The target was the LSM domain-containing protein of Ligilactobacillus hayakitensis DSM 18933 = JCM 14209.

Target sequence: MELERYLKNNLIRITFTDGEMLIGRPSDFMQECDDEDGANLVVIPTEGKLKGKYVCCFEHEVVNVEVIE

Starting antibody Fv, numbered sequentially along each chain: VH: QVQLLESGGKLVKPGGSLRLSCAASGFTITKYIMIWIRQAPGKGLEWISYILFSSGETIYADSLMGRFTISRDNAKNSLYLQMNSLRTEDTAVYYCARIGMFPYGGVRVVVGIEHWGQGTLVTVSS VL: DIVMTQSPLSLPVTPGEPASISCRSSQSPLDPDVIIDLEWYLQKPGQSPQLLIYLVSNRFSGVPDRFSGSGSGTDFTLKISRVEAEDAGVYYCMQELDNSFTFGGGTKVEIK

This is the structural model for those sequences.
């Protein structure tokens, strides 16, 4: 799923291919590069176990994004 | 193979300035958080500053009081540390390092200072 | 302003014996459900530090299984089940909290 457009949003909910979800603030978007799992959106979760950490959300691992703010 | 090579460490007088360089190979520095860390002789480790991913946002340790500036040149795949108003307590080995991305559950978390350069010695003395 | 306190400061160990290093943090995440990024590093003589453990208990790639990390809250432990000569060096714990990286003062492990 293409993720770059969500970088402008303040708060989003992401659903992954395994059914897990996180809610967080988009921080950065990284284009595909030579040895990675492809393009990804960096999100800072606002709740849950990973609150406040930088989390890499790879486009091939995301099935849905819901804009909250 | 991931490699980080610091350079530019030398003897400088108090009040002087110095720019350190870190040449990265085997990866693209804009895909990672890059960090400077120092170690005074016979002492422990102290973080200085890091620079984020493609955005290039910079974060500094409060103790530096605005004397140091982290930057990078993406075309040269290189990281820099500009040090101004140097003091004798800035005498240290300065390390360039990369923070990793590791699985945690179904996502990847940016944690762990996984690759370190060999360091470059800065000596601030009269 | 986090303070990381390690004990012991110096640990002489006979090869083949276990070793245990303690690390105590002055702070933990305000929300107890938030994961703690407690990491362990080894700096061998004349070398740069190397990552051993991240997120309290996860071994970095290539780190032998004789190294294990544990702990919660503000109290953490690194254990080496059977110390080898190559394990000599200074061990540092580190906590990342609120965009700050705070290292402990170090524990020097010497092989007797």
């Amino acid at each position: 799923m293409e993720l770059e457009r969500y970088l402008k949003n303040n708060l989003i909910r992401i659903t992954f291919t395994d059914g897990e979800m996180l809610i967080g603030r988009p921080s950065d978007f990284m284009q595909e590069c030579d040895d990675e799992d492809g393009a990804n959106l960096v999100v800072i979760p606002t709740e849950g176990k990973l609150k406040g950490k930088y989390v890499c959300c790879f486009e091939h691992e995301v099935v849905n994004v819901e804009v909250i703010e | 193979q991931v490699q980080l090579l610091e350079s530019g460490g030398k003897l400088v007088k108090p009040g002087g300035s110095l720019r350190l360089s870190c040449a990265a190979s085997g990866f693209t520095i804009t895909k990672y958080i890059m960090i400077w860390i120092r170690q005074a002789p016979g002492k422990g480790l102290e973080w200085i500053s890091y620079i984020l991913f493609s955005s290039g946002e910079t974060i500094y340790a409060d103790s530096l009081m605005g004397r140091f500036t982290i930057s990078r040149d993406n075309a040269k795949n290189s990281l820099y540390l500009q040090m101004n108003s140097l003091r004798t307590e800035d005498t240290a080995v300065y390390y360039c390092a990369r923070i990793g991305m590791f699985p945690y559950g179904g996502v990847r978390v940016v944690v762990g200072i996984e690759h370190w350069g060999q360091g470059t010695l800065v000596t601030v003395s009269s | 302003d986090i303070v990381m306190t390690q004990s012991p400061l110096s640990l002489p160990v006979t090869p083949g014996e276990p070793a245990s290093i303690s690390c105590r943090s002055s702070q933990s995440p305000l929300d107890p459900d938030v994961i703690i990024d407690l990491e362990w590093y080894l700096q061998k003589p004349g070398q740069s530090p190397q990552l051993l453990i991240y997120l309290v208990s996860n071994r970095f790639s290539g780190v032998p299984d004789r190294f294990s990390g544990s702990g919660s809250g503000t109290d953490f432990t690194l254990k080496i089940s059977r110390v080898e000569a190559e394990d000599a060096g200074v061990y540092y714990c580190m906590q990342e909290l609120d965009n700050s990286f705070t290292f402990g003062g170090g524990t020097k492990v010497e092989i007797k």

All structures and binding outcomes here were computed, so each is a prediction rather than a measurement.

The first mutant changed heavy-chain Val110 to Phe in CDR-H3. The valine lay against target Tyr54 and shared a backbone hydrogen bond with it. Under this substitution, predicted affinity did not move appreciably, and the starting design remained the reference. Phenylalanine kept both interactions and also reached target Met30. There was apparently room for a ring here, but little reward for adding one.

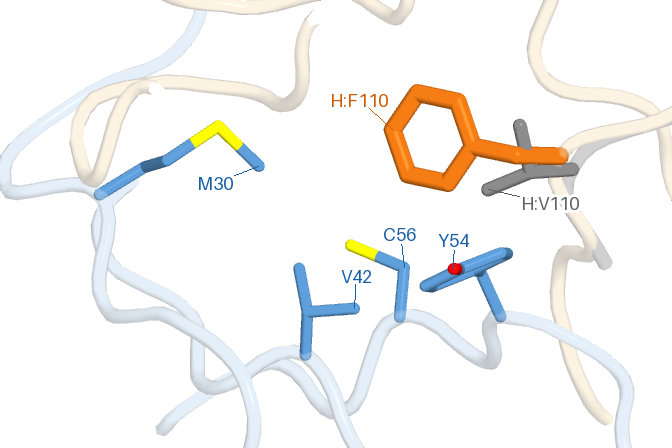
Heavy-chain Val110 to Phe, with the old side chain in gray, the new one in orange, and target Met30, Val42, Tyr54 and Cys56 in blue. Only one of the repeated predictions is pictured each time, with dashes for its possible hydrogen bonds; the text goes by what most predictions agree on, which may be fewer bonds.

In CDR-H2, heavy-chain Ser54 hydrogen-bonded to target Asp28 through both its backbone and its side chain, and also to the backbone of target Phe29. When introduced into the reference, Ser54 to Asn had no clear effect on predicted binding. Asparagine gave up the side-chain bond to Asp28 but held the other two, which may have been enough.

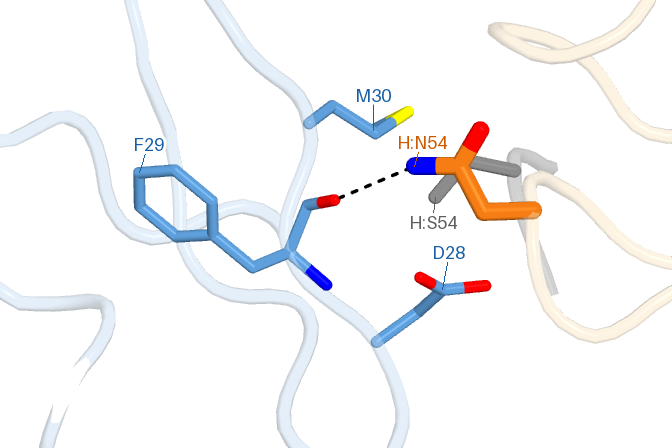
Heavy-chain Ser54 to Asn, beside target Asp28, Phe29 and Met30.

Next came heavy-chain Met101 to Phe, at a CDR-H3 position that rested on target Cys56. In the model, the substitution appeared to be neutral. The ring sat against the same cysteine, plausibly trading one hydrophobic contact for an equivalent one. Elsewhere, heavy-chain Ser54 lost its bond to target Phe29 and heavy-chain Arg108 its salt bridge to target Glu61, at no evident cost.

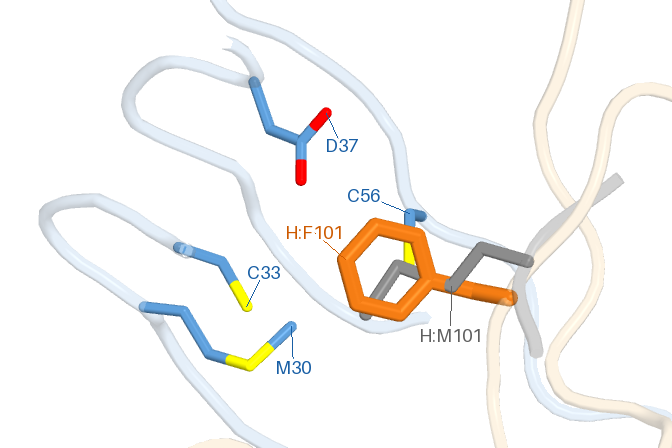
Heavy-chain Met101 to Phe, with target Met30, Cys33, Asp37 and Cys56.

Heavy-chain Ser54 to Gln put a longer amide in place of the serine that bonded to target Asp28 and Phe29. With glutamine in place, the binder was predicted to match the reference. Only the backbone bond to Asp28 survived, while the side chain settled against target Met30. Since asparagine had kept that same bond, the main chain may have mattered more here than the hydroxyl.

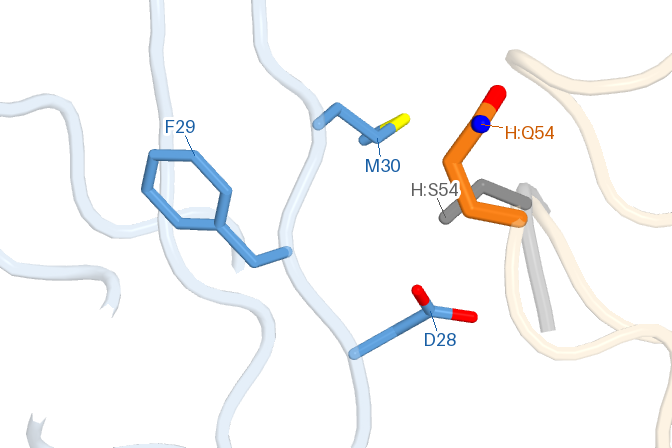
Heavy-chain Ser54 to Gln, near target Asp28, Phe29 and Met30.

Heavy-chain Arg108, in CDR-H3, formed salt bridges with target Asp37 and Glu61, leaned on Phe58 and paired its backbone with that of Cys56. The Arg108 to His variant showed essentially unchanged binding in the prediction. Histidine lost both salt bridges but retained the backbone pairing and the Phe58 contact. Charge pairs at a protein surface often contribute little, because water solvates the separated charges well, and that may have applied here.

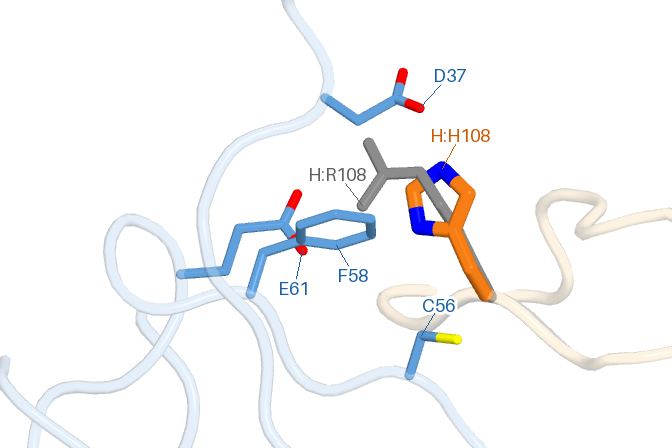
Heavy-chain Arg108 to His, among target Asp37, Cys56, Phe58 and Glu61.

Heavy-chain Ser55 to Thr added a methyl group to another CDR-H2 residue whose backbone and side chain both bonded to target Asp28. The computed effect on binding was neutral. Threonine kept the backbone bond and simply lay against the aspartate, without the side-chain bond. As at the neighboring position, the serine's own hydrogen bonding seemed dispensable.

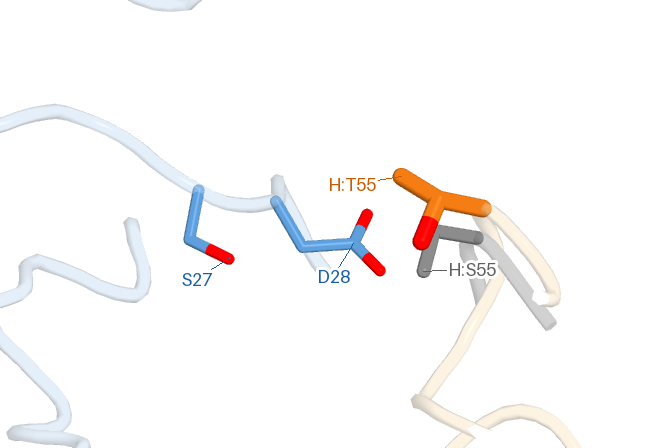
Heavy-chain Ser55 to Thr, next to target Ser27 and Asp28.

Heavy-chain Gly26 to Arg altered a CDR-H1 residue that had no lasting contact with the target. Modelled affinity stayed about where it was. The arginine found no stable partner either. Although the target carried many acidic residues, a positive charge this far from them probably had little to offer.

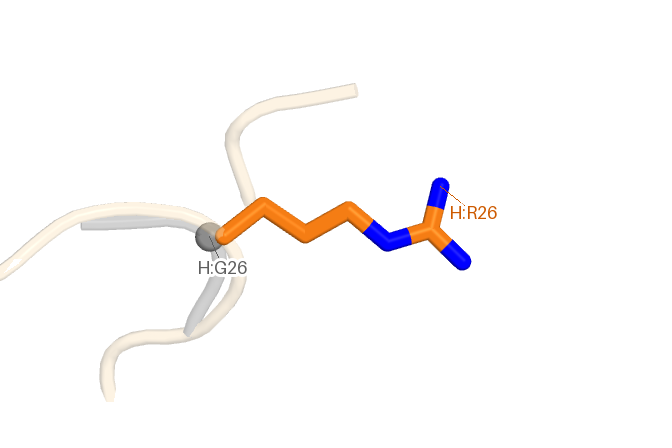
Heavy-chain Gly26 to Arg, with no target residue near enough to be drawn.

The ring of heavy-chain Phe53, in CDR-H2, nestled among target Asp28, Met30, Val42 and Tyr54. Introducing Phe53 to Thr impaired predicted binding, and the substitution was dropped. Threonine hydrogen-bonded to Asp28 and still touched Met30, but no longer reached Val42 or Tyr54. Nearby, heavy-chain Ser54 lost its side-chain bond to Asp28, while heavy-chain Tyr50 gained a bond to target Tyr54. The likely problem was that a small polar residue left a largely hydrophobic patch uncovered, and the new hydrogen bonds could not make up for it.

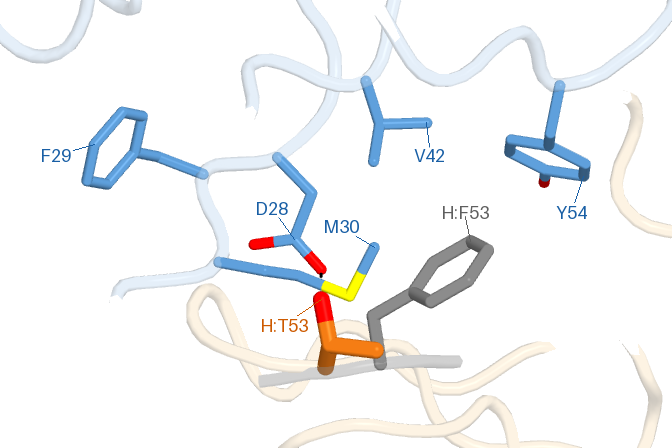
Heavy-chain Phe53 to Thr, with target Asp28, Phe29, Met30, Val42 and Tyr54.

Heavy-chain Arg108 to Leu placed a purely hydrophobic side chain where arginine had bridged to target Asp37 and Glu61 and contacted Cys56 and Phe58. According to the calculation, this too appeared to be neutral. Like histidine, leucine preserved the backbone pairing with Cys56 and the packing against Phe58. With such different residues performing alike, those shared contacts looked more important than the charge.

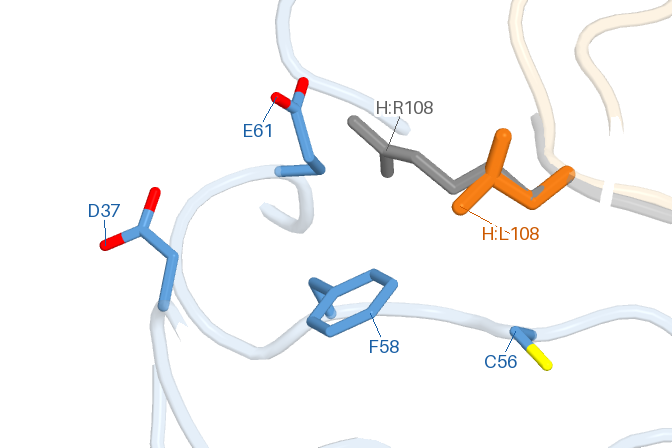
Heavy-chain Arg108 to Leu, among target Asp37, Cys56, Phe58 and Glu61.

Heavy-chain Ser54 to Arg brought a positive charge to the position that bonded to target Asp28 and Phe29. The resulting binder was expected to perform about as well as the reference. Arginine formed no salt bridge with the aspartate and kept only the backbone bond to it. That bond was common to serine, asparagine, glutamine and arginine, which could explain why they were interchangeable.

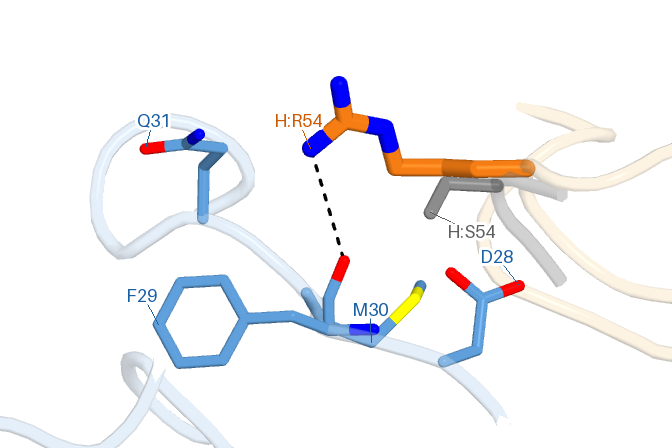
Heavy-chain Ser54 to Arg, beside target Asp28, Phe29, Met30 and Gln31.

Heavy-chain Tyr104, in CDR-H3, made its contact with target Leu50. The Tyr104 to Met variant showed improved predicted binding and became the new reference. Methionine lay against the same leucine. Elsewhere, heavy-chain Tyr50 gained a hydrogen bond to target Tyr54, while heavy-chain Lys31 lost one to target Gln31 and heavy-chain Arg108 lost its bridge to target Glu61. These contacts did not clearly explain the gain, though a flexible, nonpolar side chain may have fitted the leucine better than a rigid ring.

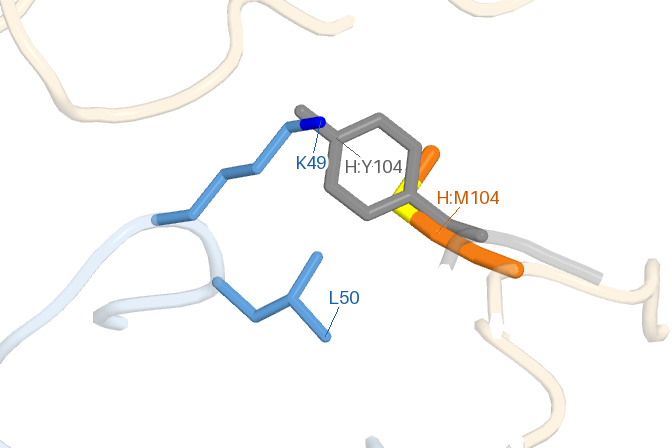
Heavy-chain Tyr104 to Met, near target Lys49 and Leu50.

With Met104 carried forward, heavy-chain Met101 to Arg revisited the residue resting on target Cys56. Under this substitution, computed affinity held roughly steady. Arginine still touched the cysteine, presumably through its aliphatic stem, so methionine, phenylalanine and arginine all seemed able to supply that contact. The hydrogen bond from heavy-chain Tyr50 to target Tyr54 disappeared without a clear penalty, which argued against it being the source of the Met104 gain.

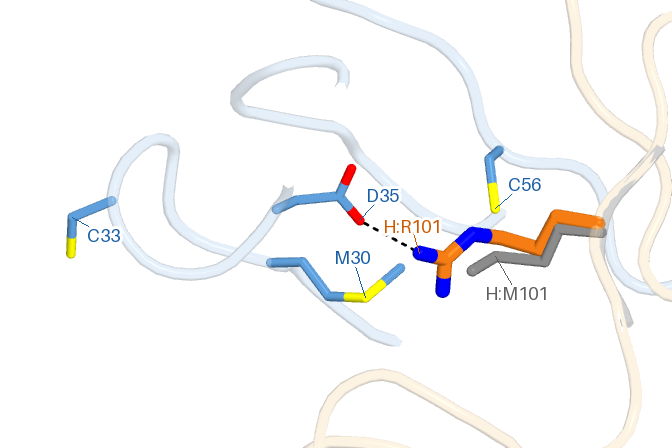
Heavy-chain Met101 to Arg, with target Met30, Cys33, Asp35 and Cys56.

Heavy-chain Gly106, in CDR-H3, only grazed target Glu61. When introduced alongside Met104, Gly106 to Pro improved modelled binding, and this double mutant took over as the reference. The proline ring pressed against target Phe16, Asp18 and Glu61, while light-chain Glu96 lost a backbone hydrogen bond to target Lys53. Proline probably helped by covering surface that glycine, with no side chain, had left bare. It may also have stiffened the loop, reducing the cost of ordering it on the target.

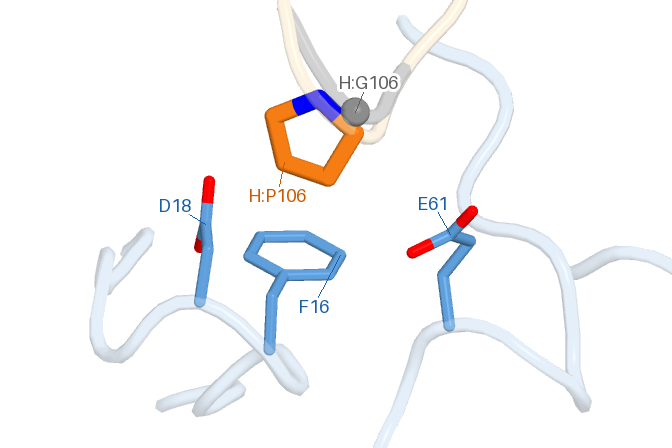
Heavy-chain Gly106 to Pro, beside target Phe16, Asp18 and Glu61.

On the background of Met104 and Pro106, heavy-chain Val110 to Met replaced the valine that engaged both the ring and the backbone of target Tyr54. In the prediction, it appeared to make no real difference. Methionine maintained both interactions, as phenylalanine had, suggesting that hydrophobic residues of various sizes could serve. A new salt bridge between light-chain Asp37 and target Lys53 came with the loss of hydrogen bonds from heavy-chain Ser54 and Ser55.

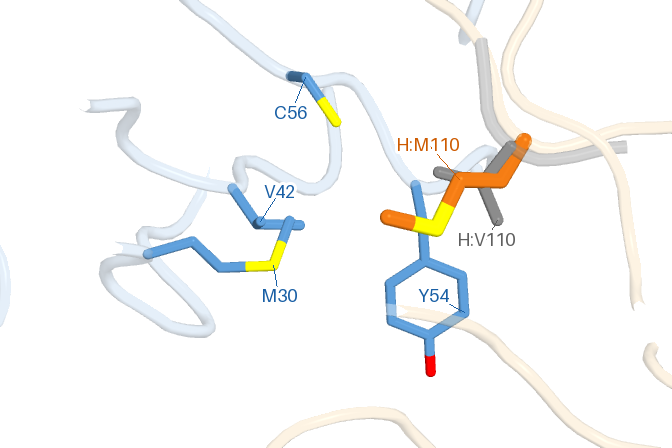
Heavy-chain Val110 to Met, with target Met30, Val42, Tyr54 and Cys56.

Heavy-chain Val107 to Thr swapped a methyl for a hydroxyl on a CDR-H3 residue lying against target Phe16 and Val55. With threonine in place, the binder was computed to be on a par with the reference. Both contacts persisted. Threonine has nearly the same branched shape as valine, and here shape seemed to count for more than a modest rise in polarity.

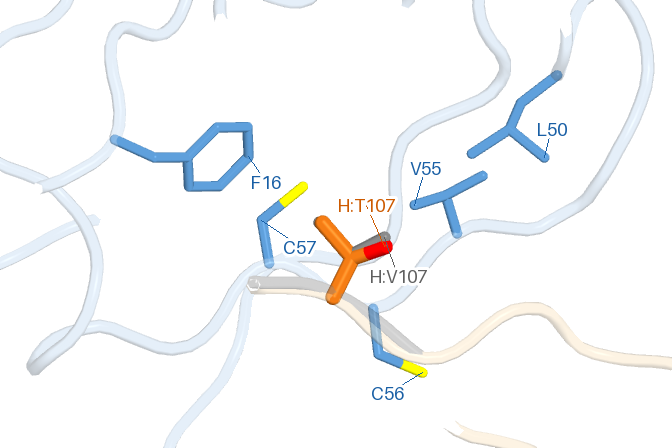
Heavy-chain Val107 to Thr, among target Phe16, Leu50, Val55, Cys56 and Cys57.

Heavy-chain Val109, also in CDR-H3, sat against target Leu50 and Lys53. The Val109 to Tyr variant showed greatly reduced binding in the model and was not kept. Tyrosine touched the same two residues, but the pairing around the lysine changed. Light-chain Glu96 exchanged its salt bridge to Lys53 for a backbone hydrogen bond, and light-chain Asp37 formed a bridge to the lysine instead. That exchange alone did not obviously account for so large a drop. One plausible reading was that the bulky ring crowded a space suited to valine and disturbed the fit of both antibody chains.

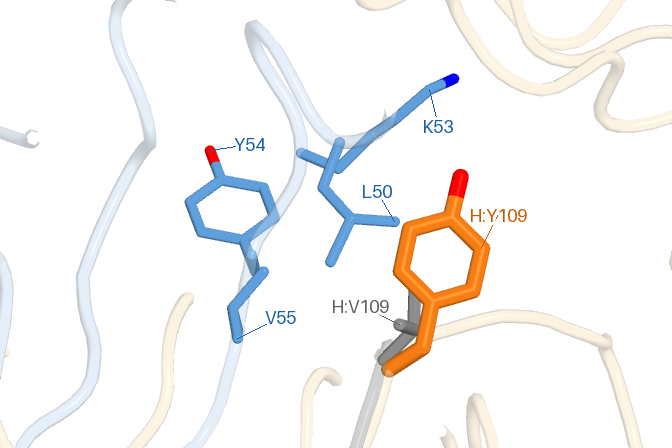
Heavy-chain Val109 to Tyr, with target Leu50, Lys53, Tyr54 and Val55.

The best design overall therefore carried two heavy-chain substitutions, Tyr104 to Met and Gly106 to Pro. It had a confidently modelled interface and was predicted to bind better than the starting antibody.

Final sequence: VH: QVQLLESGGKLVKPGGSLRLSCAASGFTITKYIMIWIRQAPGKGLEWISYILFSSGETIYADSLMGRFTISRDNAKNSLYLQMNSLRTEDTAVYYCARIGMFPMGPVRVVVGIEHWGQGTLVTVSS VL: DIVMTQSPLSLPVTPGEPASISCRSSQSPLDPDVIIDLEWYLQKPGQSPQLLIYLVSNRFSGVPDRFSGSGSGTDFTLKISRVEAEDAGVYYCMQELDNSFTFGGGTKVEIK

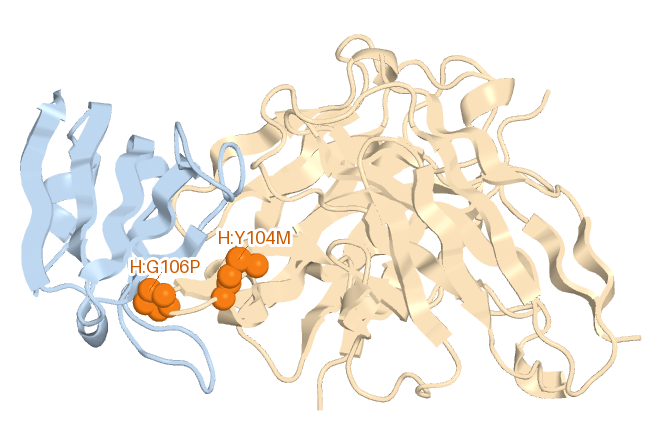
The whole final complex, with the target in pale blue, the binder in pale orange, and heavy-chain Met104 and Pro106 as orange spheres.

For this target, the predictions favored well-fitted nonpolar packing around a set of backbone hydrogen bonds. Heavy-chain positions 108 and 110 paired with the target's strand at Cys56 and Tyr54, and heavy-chain positions 54 and 55 held target Asp28. Those backbone bonds survived every substitution at these positions, so the side chains could vary. Heavy-chain position 101 also accepted several long or bulky residues, and position 107 took either valine or threonine. Light-chain Val34, Ile35 and Glu96 met target Lys51, Lys49 and Lys53, respectively, but were never varied.

The side-chain preferences lay at four heavy-chain positions. The models favored a large hydrophobic ring at 53 over target Met30, Val42 and Tyr54, methionine at 104 against target Leu50, proline at 106 beside target Phe16, and a compact valine at 109 by target Leu50 and Lys53. They argued against a small polar residue at 53 or a bulky aromatic at 109, and gave no reward for adding arginines, despite the target's acidic surface.